A tyrosine sits beside a methionine on one helix of the target, the head-tail connector protein of Clostridium botulinum. The binder is a nanobody that meets this helix and its surroundings with three loops, CDR1, CDR2 and CDR3. All structures and binding effects here are computed by a model, not measured.

Target sequence: MAKILTNIEEVKDFINAQYEDDKTITRLIEVAEMYLYNATGIEYDSSNKAAALYCEVLVSDLYDNRVLMDSNKTTVSNKVRFTLQSILLQLKLGGE

Starting nanobody: QVQLQESGGGLVQAGGSLRLSCAVSGSPFRYAIMGWYRQAPGKQREFVASIGSSGLIDYRDSVKGRFTISRDNAKNTVYLQMNSLKPEDTAVYYCNAIQYPYIEDLGEKNYWGQGTQVTVSS

Co-folded model of the target and the binder:
Amino acid sequence: MAKILTNIEEVKDFINAQYEDDKTITRLIEVAEMYLYNATGIEYDSSNKAAALYCEVLVSDLYDNRVLMDSNKTTVSNKVRFTLQSILLQLKLGGE
Amino acid sequence: QVQLQESGGGLVQAGGSLRLSCAVSGSPFRYAIMGWYRQAPGKQREFVASIGSSGLIDYRDSVKGRFTISRDNAKNTVYLQMNSLKPEDTAVYYCNAIQYPYIEDLGEKNYWGQGTQVTVSS
Repeated sequence: MAKILTNIEEVKDFINAQYEDDKTITRLIEVAEMYLYNATGIEYDSSNKAAALYCEVLVSDLYDNRVLMDSNKTTVSNKVRFTLQSILLQLKLGGE
Repeated sequence: QVQLQESGGGLVQAGGSLRLSCAVSGSPFRYAIMGWYRQAPGKQREFVASIGSSGLIDYRDSVKGRFTISRDNAKNTVYLQMNSLKPEDTAVYYCNAIQYPYIEDLGEKNYWGQGTQVTVSS
């Protein structure tokens, strides 16, 4: 079970992927949560709004760009990357 | 240093069972996507099974119903229970861990064990 994004239907609605297979979205959530943990060393839960936003933004970008990743490679755009870095900084400074 | 150590391979007769284990050290196991691959002589390495941090499991079609992947986060270990083994399952089995360490360099990072031989005699 994902720890931060715990409601898969809400994630599907956020990224406009209502018809997508649950396994696909669950994998993206796992990847997003792994990035956040590797960046902070902190295990967040769904009560942390900044952690949830980080993961939602990352899942959205990974989903939108998954067609360009022929070998299941993951890439975020530079604009999204800077947004995620800003959220990450707030999480590190805020001690959440 | 991330290290993966497989064990549990061996020689078994067709229809038999083996349980492979893979111990992971030097990295957070809990968030990794863990998997098993296999390579028969003269063939390309092929996917067998994977298990994500949420418990999301995938299998190669030819092993569905016969193989079961599981993980024990407290022991940093992933398992592959192989039942109803066939000669075509003969291969070196490799443990794999996938991590995504940095958003600045979004390449996935793959870690591999040294492999354990599984030989299924007819």

Numbering is sequential along each chain, not by an antibody scheme, and all mutations are in the binder.

## Round 1: positions 31, 32 and 103

Problem: In CDR1, Y31 rests against target M34, Y37 and E43, and A32 grazes M34. In CDR3, I103 contacts target Y35 and L84. What do Y31->F, A32->Q and I103->P do together?

Solution: The predicted loss is large, leaving no reliable pose, and the starting design stays. The lost hydroxyl, bulkier glutamine or backbone-constraining proline could each be responsible.

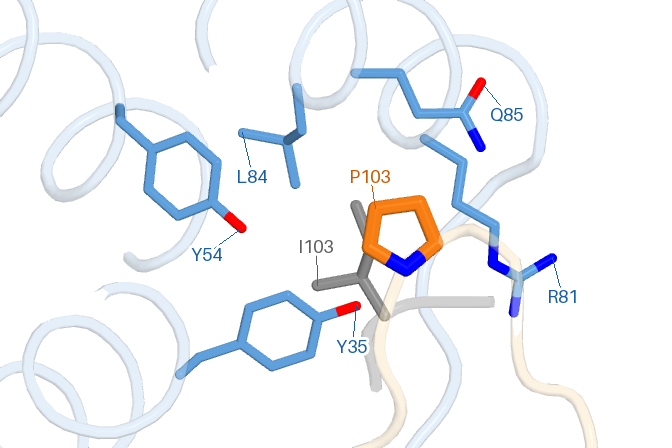
I103->P near target Y35 and L84, with the old side chain gray, the new one orange and target residues blue. Here and below, any dashes link polar atoms that lie close in one sampled model; only those that persist from model to model count as bonds in the text.

## Round 2: position 106

Problem: CDR3's L106 touches target Y35, T74 and T75, and its backbone hydrogen-bonds to Y35. How does L106->Y fare?

Solution: The modelled interface improves, making this the best design so far. Tyrosine still touches those residues, adds target L58, L62 and V76, and hydrogen-bonds to D61. A larger ring with a polar tip seems to suit this partly hydrophobic patch.

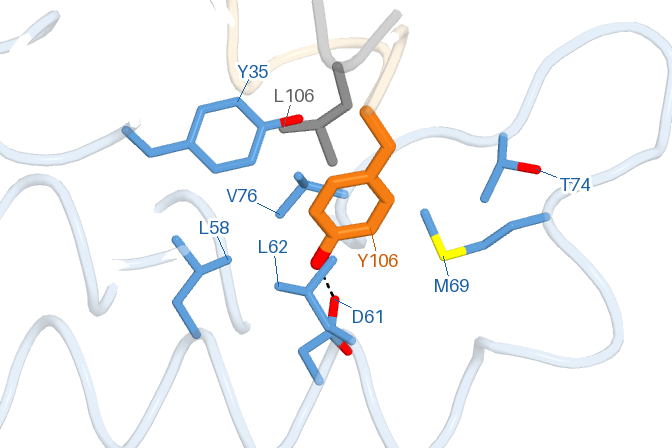
L106->Y among target Y35, L58, D61, L62 and V76.

## Round 3: position 101

Problem: P101 in CDR3 only brushes target N38. What follows from P101->I?

Solution: A predicted gain, and the mutation is kept. Isoleucine packs against target N38, binder D105 forms a salt bridge with target R81, and binder G107's backbone hydrogen-bonds to target Y35, though some packing elsewhere is lost. Removing proline may let the loop settle differently.

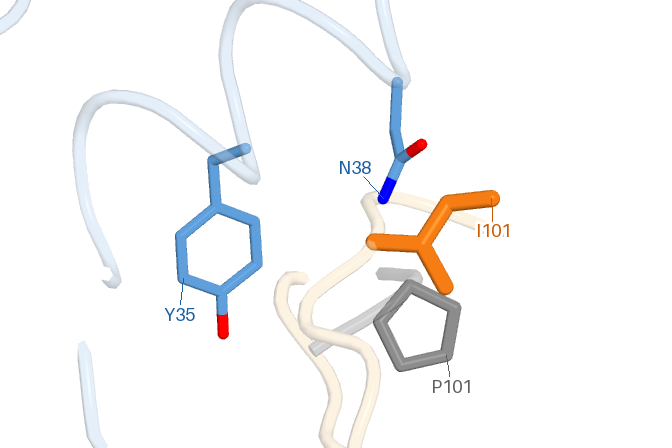
P101->I beside target Y35 and N38.

## Round 4: position 58

Problem: D58 in CDR2 forms a salt bridge with target K23. What is the effect of D58->G?

Solution: It is predicted to destabilize the complex greatly, with no trustworthy pose, so D58 stays. Glycine removes the negative charge facing target K23 and R27, and may also loosen the backbone.

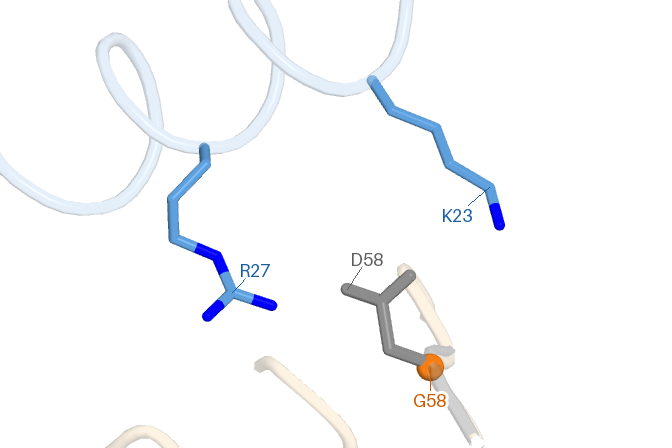
D58->G with target K23 and R27, the variant laid onto the earlier pose.

## Round 5: position 100

Problem: CDR3's Y100 lies against target V31, M34 and Y35, its backbone hydrogen-bonded to N38. How does Y100->D compare?

Solution: It comes out behind in the prediction and is dropped. Aspartate hardly reaches target Y35, the pose shifts, and the salt bridge to target R81 disappears. A short, charged side chain probably cannot cover this nonpolar surface.

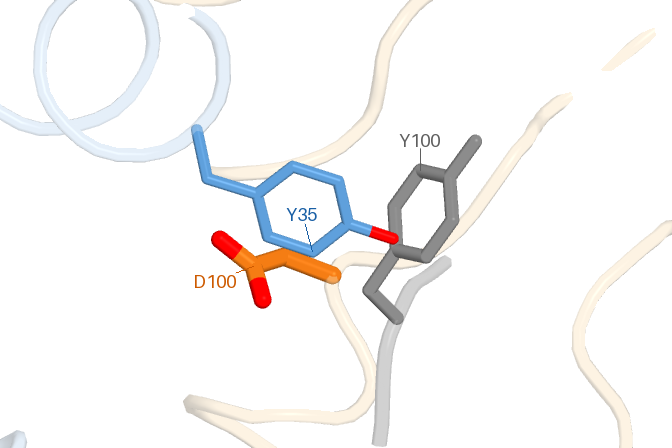
Y100->D near target Y35, the old binder laid onto the new pose.

## Round 6: position 52

Problem: G52 in CDR2 makes faint contact with target R27 and E30. What does G52->W change?

Solution: The prediction is about level, so glycine stays. Tryptophan lies against target R27, E30 and V31, but binder I33 loses target R27 and binder S54 loses target M1. The gains and losses may cancel.

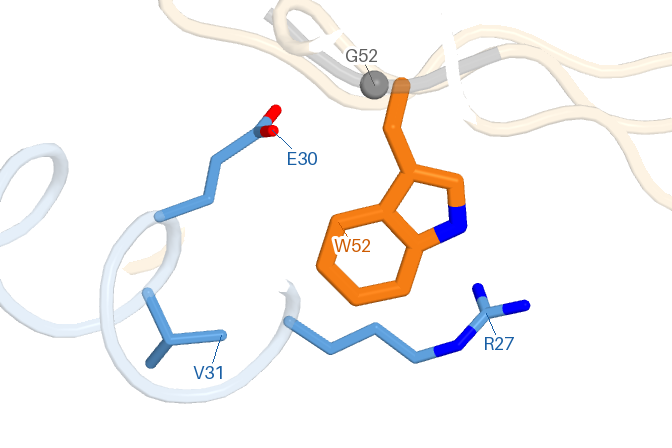
G52->W against target R27, E30 and V31.

## Round 7: positions 55 and 100

Problem: CDR2's G55 skims target E30, while Y100 covers target V31, M34 and Y35. What comes of G55->P with Y100->Q?

Solution: The modelled interface deteriorates sharply, no dependable pose emerges, and neither mutation is kept. Proline may strain CDR2, and glutamine gives up an aromatic ring, but their effects cannot be separated.

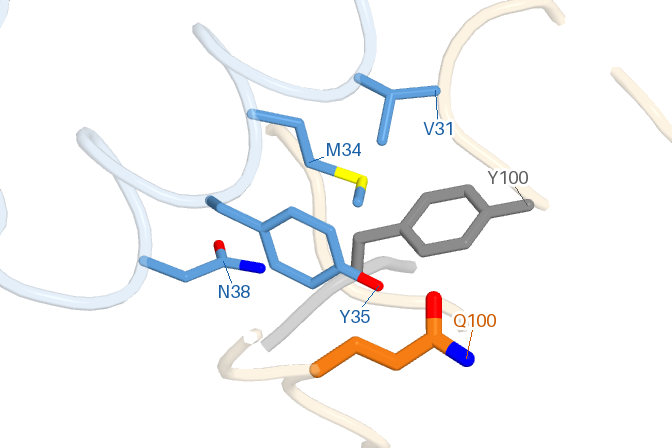
Y100->Q with target V31, M34, Y35 and N38.

## Round 8: position 106

Problem: Y106 now contacts target Y35, V76 and L84 and hydrogen-bonds to Y54. With I101 in place, what does Y106->L do?

Solution: The variant is far inferior by the score, and tyrosine remains. Leucine touches target Y35, T74 and V76 but loses L84 and the hydrogen bond. As in round 2, hydrophobicity alone appears insufficient here.

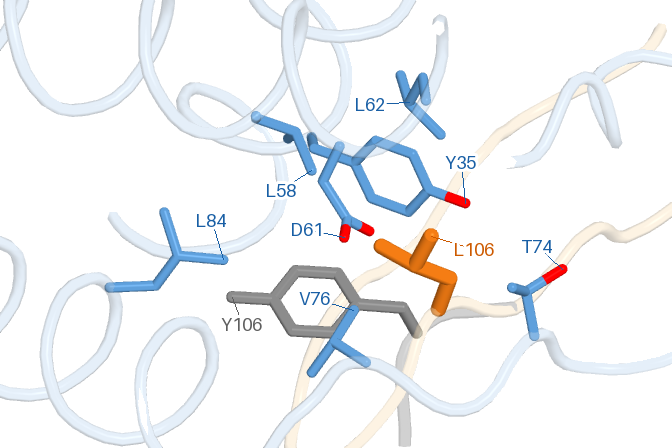
Y106->L near target Y35, T74, V76 and L84.

## Round 9: position 54

Problem: CDR2's S54 packs against and hydrogen-bonds to target M1 and E30. How does S54->D turn out?

Solution: It brings a large predicted loss and is discarded. Aspartate hydrogen-bonds to the backbone of target M1 and A2, but loses serine's side-chain bond to E30 and sits near E33. Repulsion from these glutamates likely outweighs the new bonds.

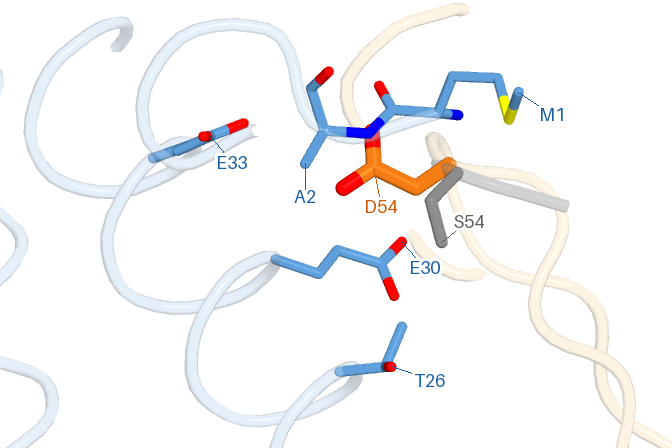
S54->D near target M1, A2, E30 and E33.

## Round 10: positions 32 and 52

Problem: A32 grazes target M34, and G52 grazes target R27 and E30. What happens with A32->L and G52->W together?

Solution: The pair comes out ahead in the prediction and becomes the best design so far. W52 makes the same trade as in round 6, which points to leucine as the difference, at least alongside tryptophan. L32 still hardly touches the target, so its contacts do not explain the gain.

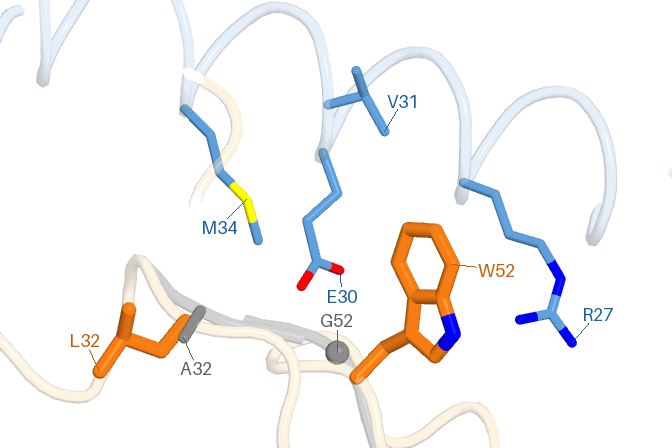
G52->W and A32->L with target R27, E30, V31 and M34.

## Round 11: position 106

Problem: Y106 sits against target Y35, L58, V76 and L84, hydrogen-bonded to Y54. What does Y106->K bring?

Solution: The modelled interface deteriorates, so Y106 is retained. Lysine finds no lasting contact, while binder Y102 now packs against target Y35 and V76. A flexible, charged chain seems poorly matched to this patch.

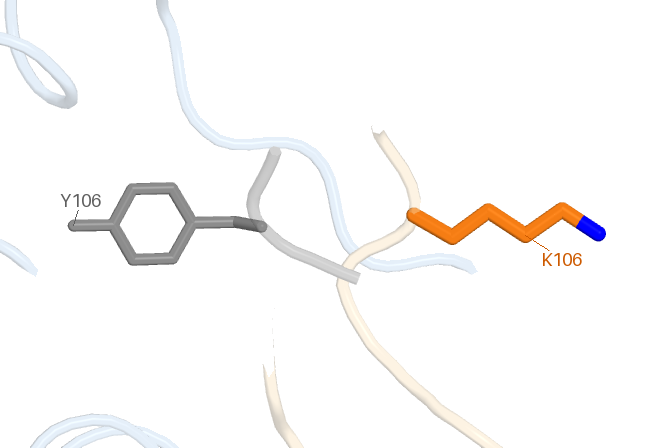
Y106->K, the old binder laid onto the new pose, with no target residue close enough to draw.

## Round 12: positions 102, 103 and 108

Problem: In CDR3, Y102 lightly touches target Y35 and Q85, while I103 and E108 have no stable partner. How do Y102->I, I103->V and E108->R perform?

Solution: Together they are predicted to stabilize the complex, and all carry forward. I102 packs against target Y35, R108 hydrogen-bonds to the backbone of target S71, and V103 makes no lasting contact. Either new interaction could help, but no mutation can be credited alone.

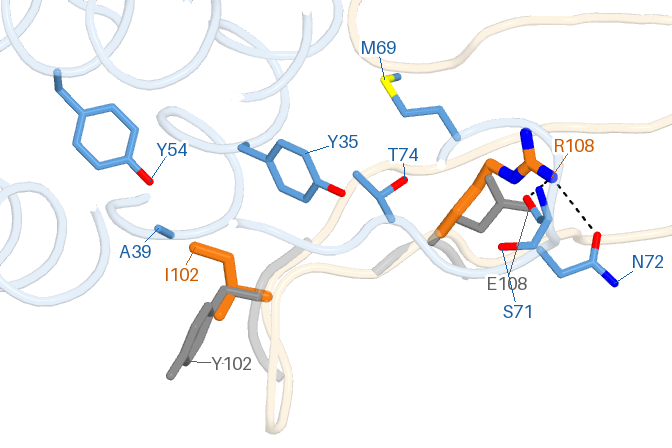
E108->R and Y102->I near target Y35 and S71.

## Round 13: positions 52 and 106

Problem: W52 covers target R27, E30 and V31. Y106 contacts target Y35, L58 and V76 and hydrogen-bonds to Y54. Where do W52->G and Y106->L lead?

Solution: To a large predicted loss, so neither is adopted. Glycine gives up tryptophan's packing, although binder I33 and S54 regain contacts, and leucine cannot hydrogen-bond to target Y54. Round 8 suggests leucine could account for much of the drop.

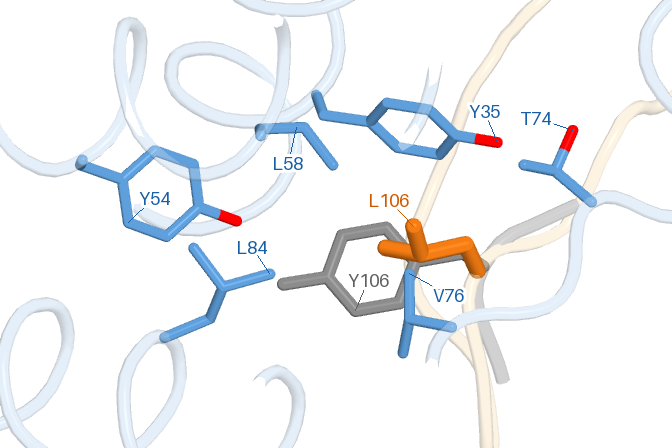
Y106->L among target Y35, Y54, L58 and V76.

## Round 14: positions 32, 100 and 106

Problem: L32 brushes target M34, Y100 covers target V31, M34 and Y35, and Y106 hydrogen-bonds to target Y54. What results from L32->I, Y100->F and Y106->F?

Solution: The variant is inferior by the score and is set aside. I32 and F100 keep their predecessors' contacts, while F106 packs similarly but loses the bond to target Y54. That missing hydroxyl is a plausible cause, though it is not isolated.

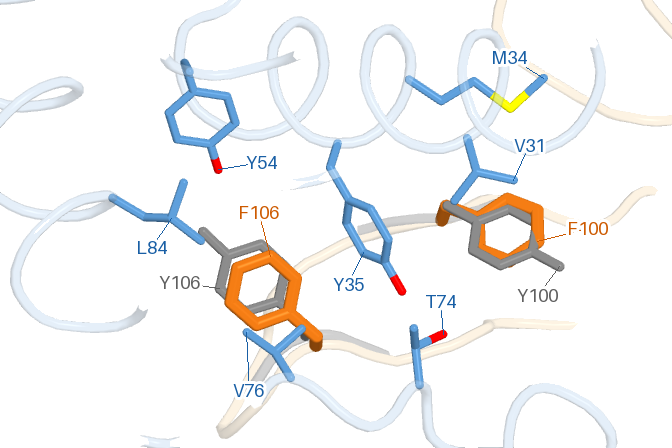
Y106->F and Y100->F with target V31, M34, Y35, Y54 and V76.

## Round 15: positions 100 and 106

Problem: Y100 and Y106 both lean on target Y35. What is the outcome of Y100->K with Y106->D?

Solution: The pair falls far behind in the prediction, without a credible pose, and both tyrosines stay. Charges replacing both rings probably leave the nonpolar surface poorly covered, consistent with rounds 5 and 11.

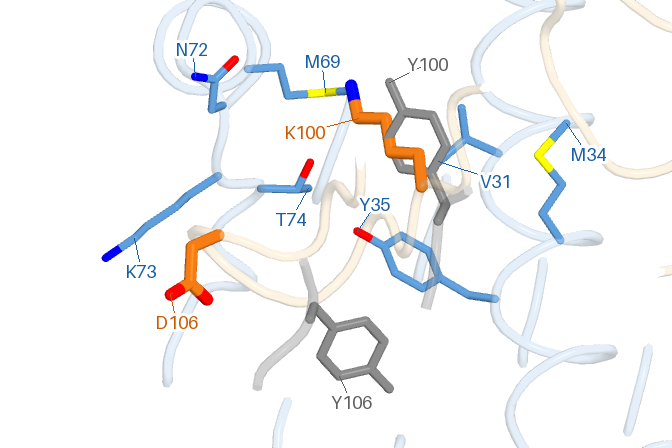
Y100->K and Y106->D near target V31, M34 and Y35, the variant laid onto the earlier pose.

## Round 16: position 32

Problem: L32 has only marginal contact with target M34. What does L32->R do?

Solution: The modelled interface deteriorates greatly, and leucine is kept. Arginine also just grazes target M34, but binder Y106 loses its bond to target Y54, while binder W52 and D105 gain contacts. The effect may be indirect, perhaps through altered loop packing.

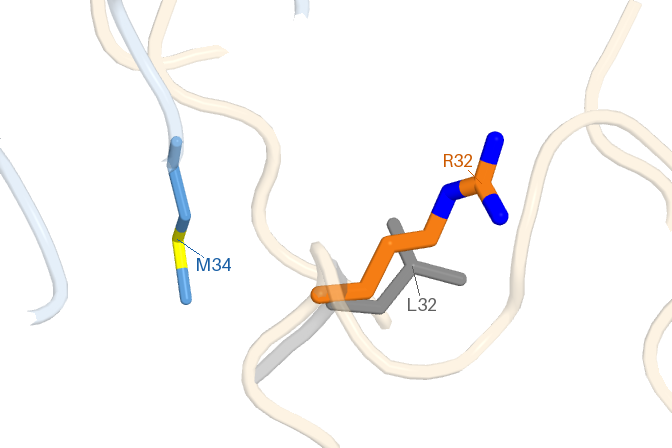
L32->R beside target M34.

## What this target favors

The overall best design comes from round 12. It carries A32->L, G52->W, P101->I, Y102->I, I103->V, L106->Y and E108->R, and is far superior to the start by the score, with a confidently predicted interface.

Final sequence: QVQLQESGGGLVQAGGSLRLSCAVSGSPFRYLIMGWYRQAPGKQREFVASIWSSGLIDYRDSVKGRFTISRDNAKNTVYLQMNSLKPEDTAVYYCNAIQYIIVEDYGRKNYWGQGTQVTVSS

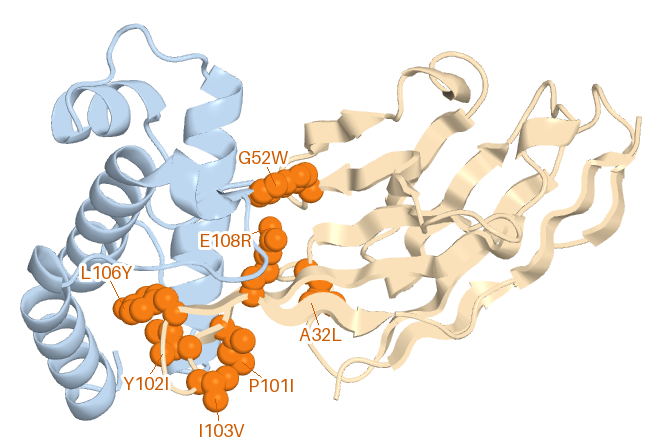
The final complex, target pale blue and binder pale orange, with side chains that differ from the start as orange spheres.

The predictions favor covering target M34 and Y35 with aromatic and aliphatic side chains. Binder Y100 spans both, and Y106 adds packing against target L58 and V76 and a hydrogen bond to Y54. Isoleucine is preferred to proline at binder position 101, and leucine at 32 helps alongside W52.

Around this core, the predictions favor an acid at binder position 58, facing target K23 and R27, and a neutral hydrogen-bonding serine at 54, facing target E30. Salt bridges from binder R30 and D105 to target E43 and R81 are also modelled, though not tested by mutation. The predictions argue against aspartate at binder positions 54 and 100, glycine at 58, arginine at 32, and leucine or lysine at 106.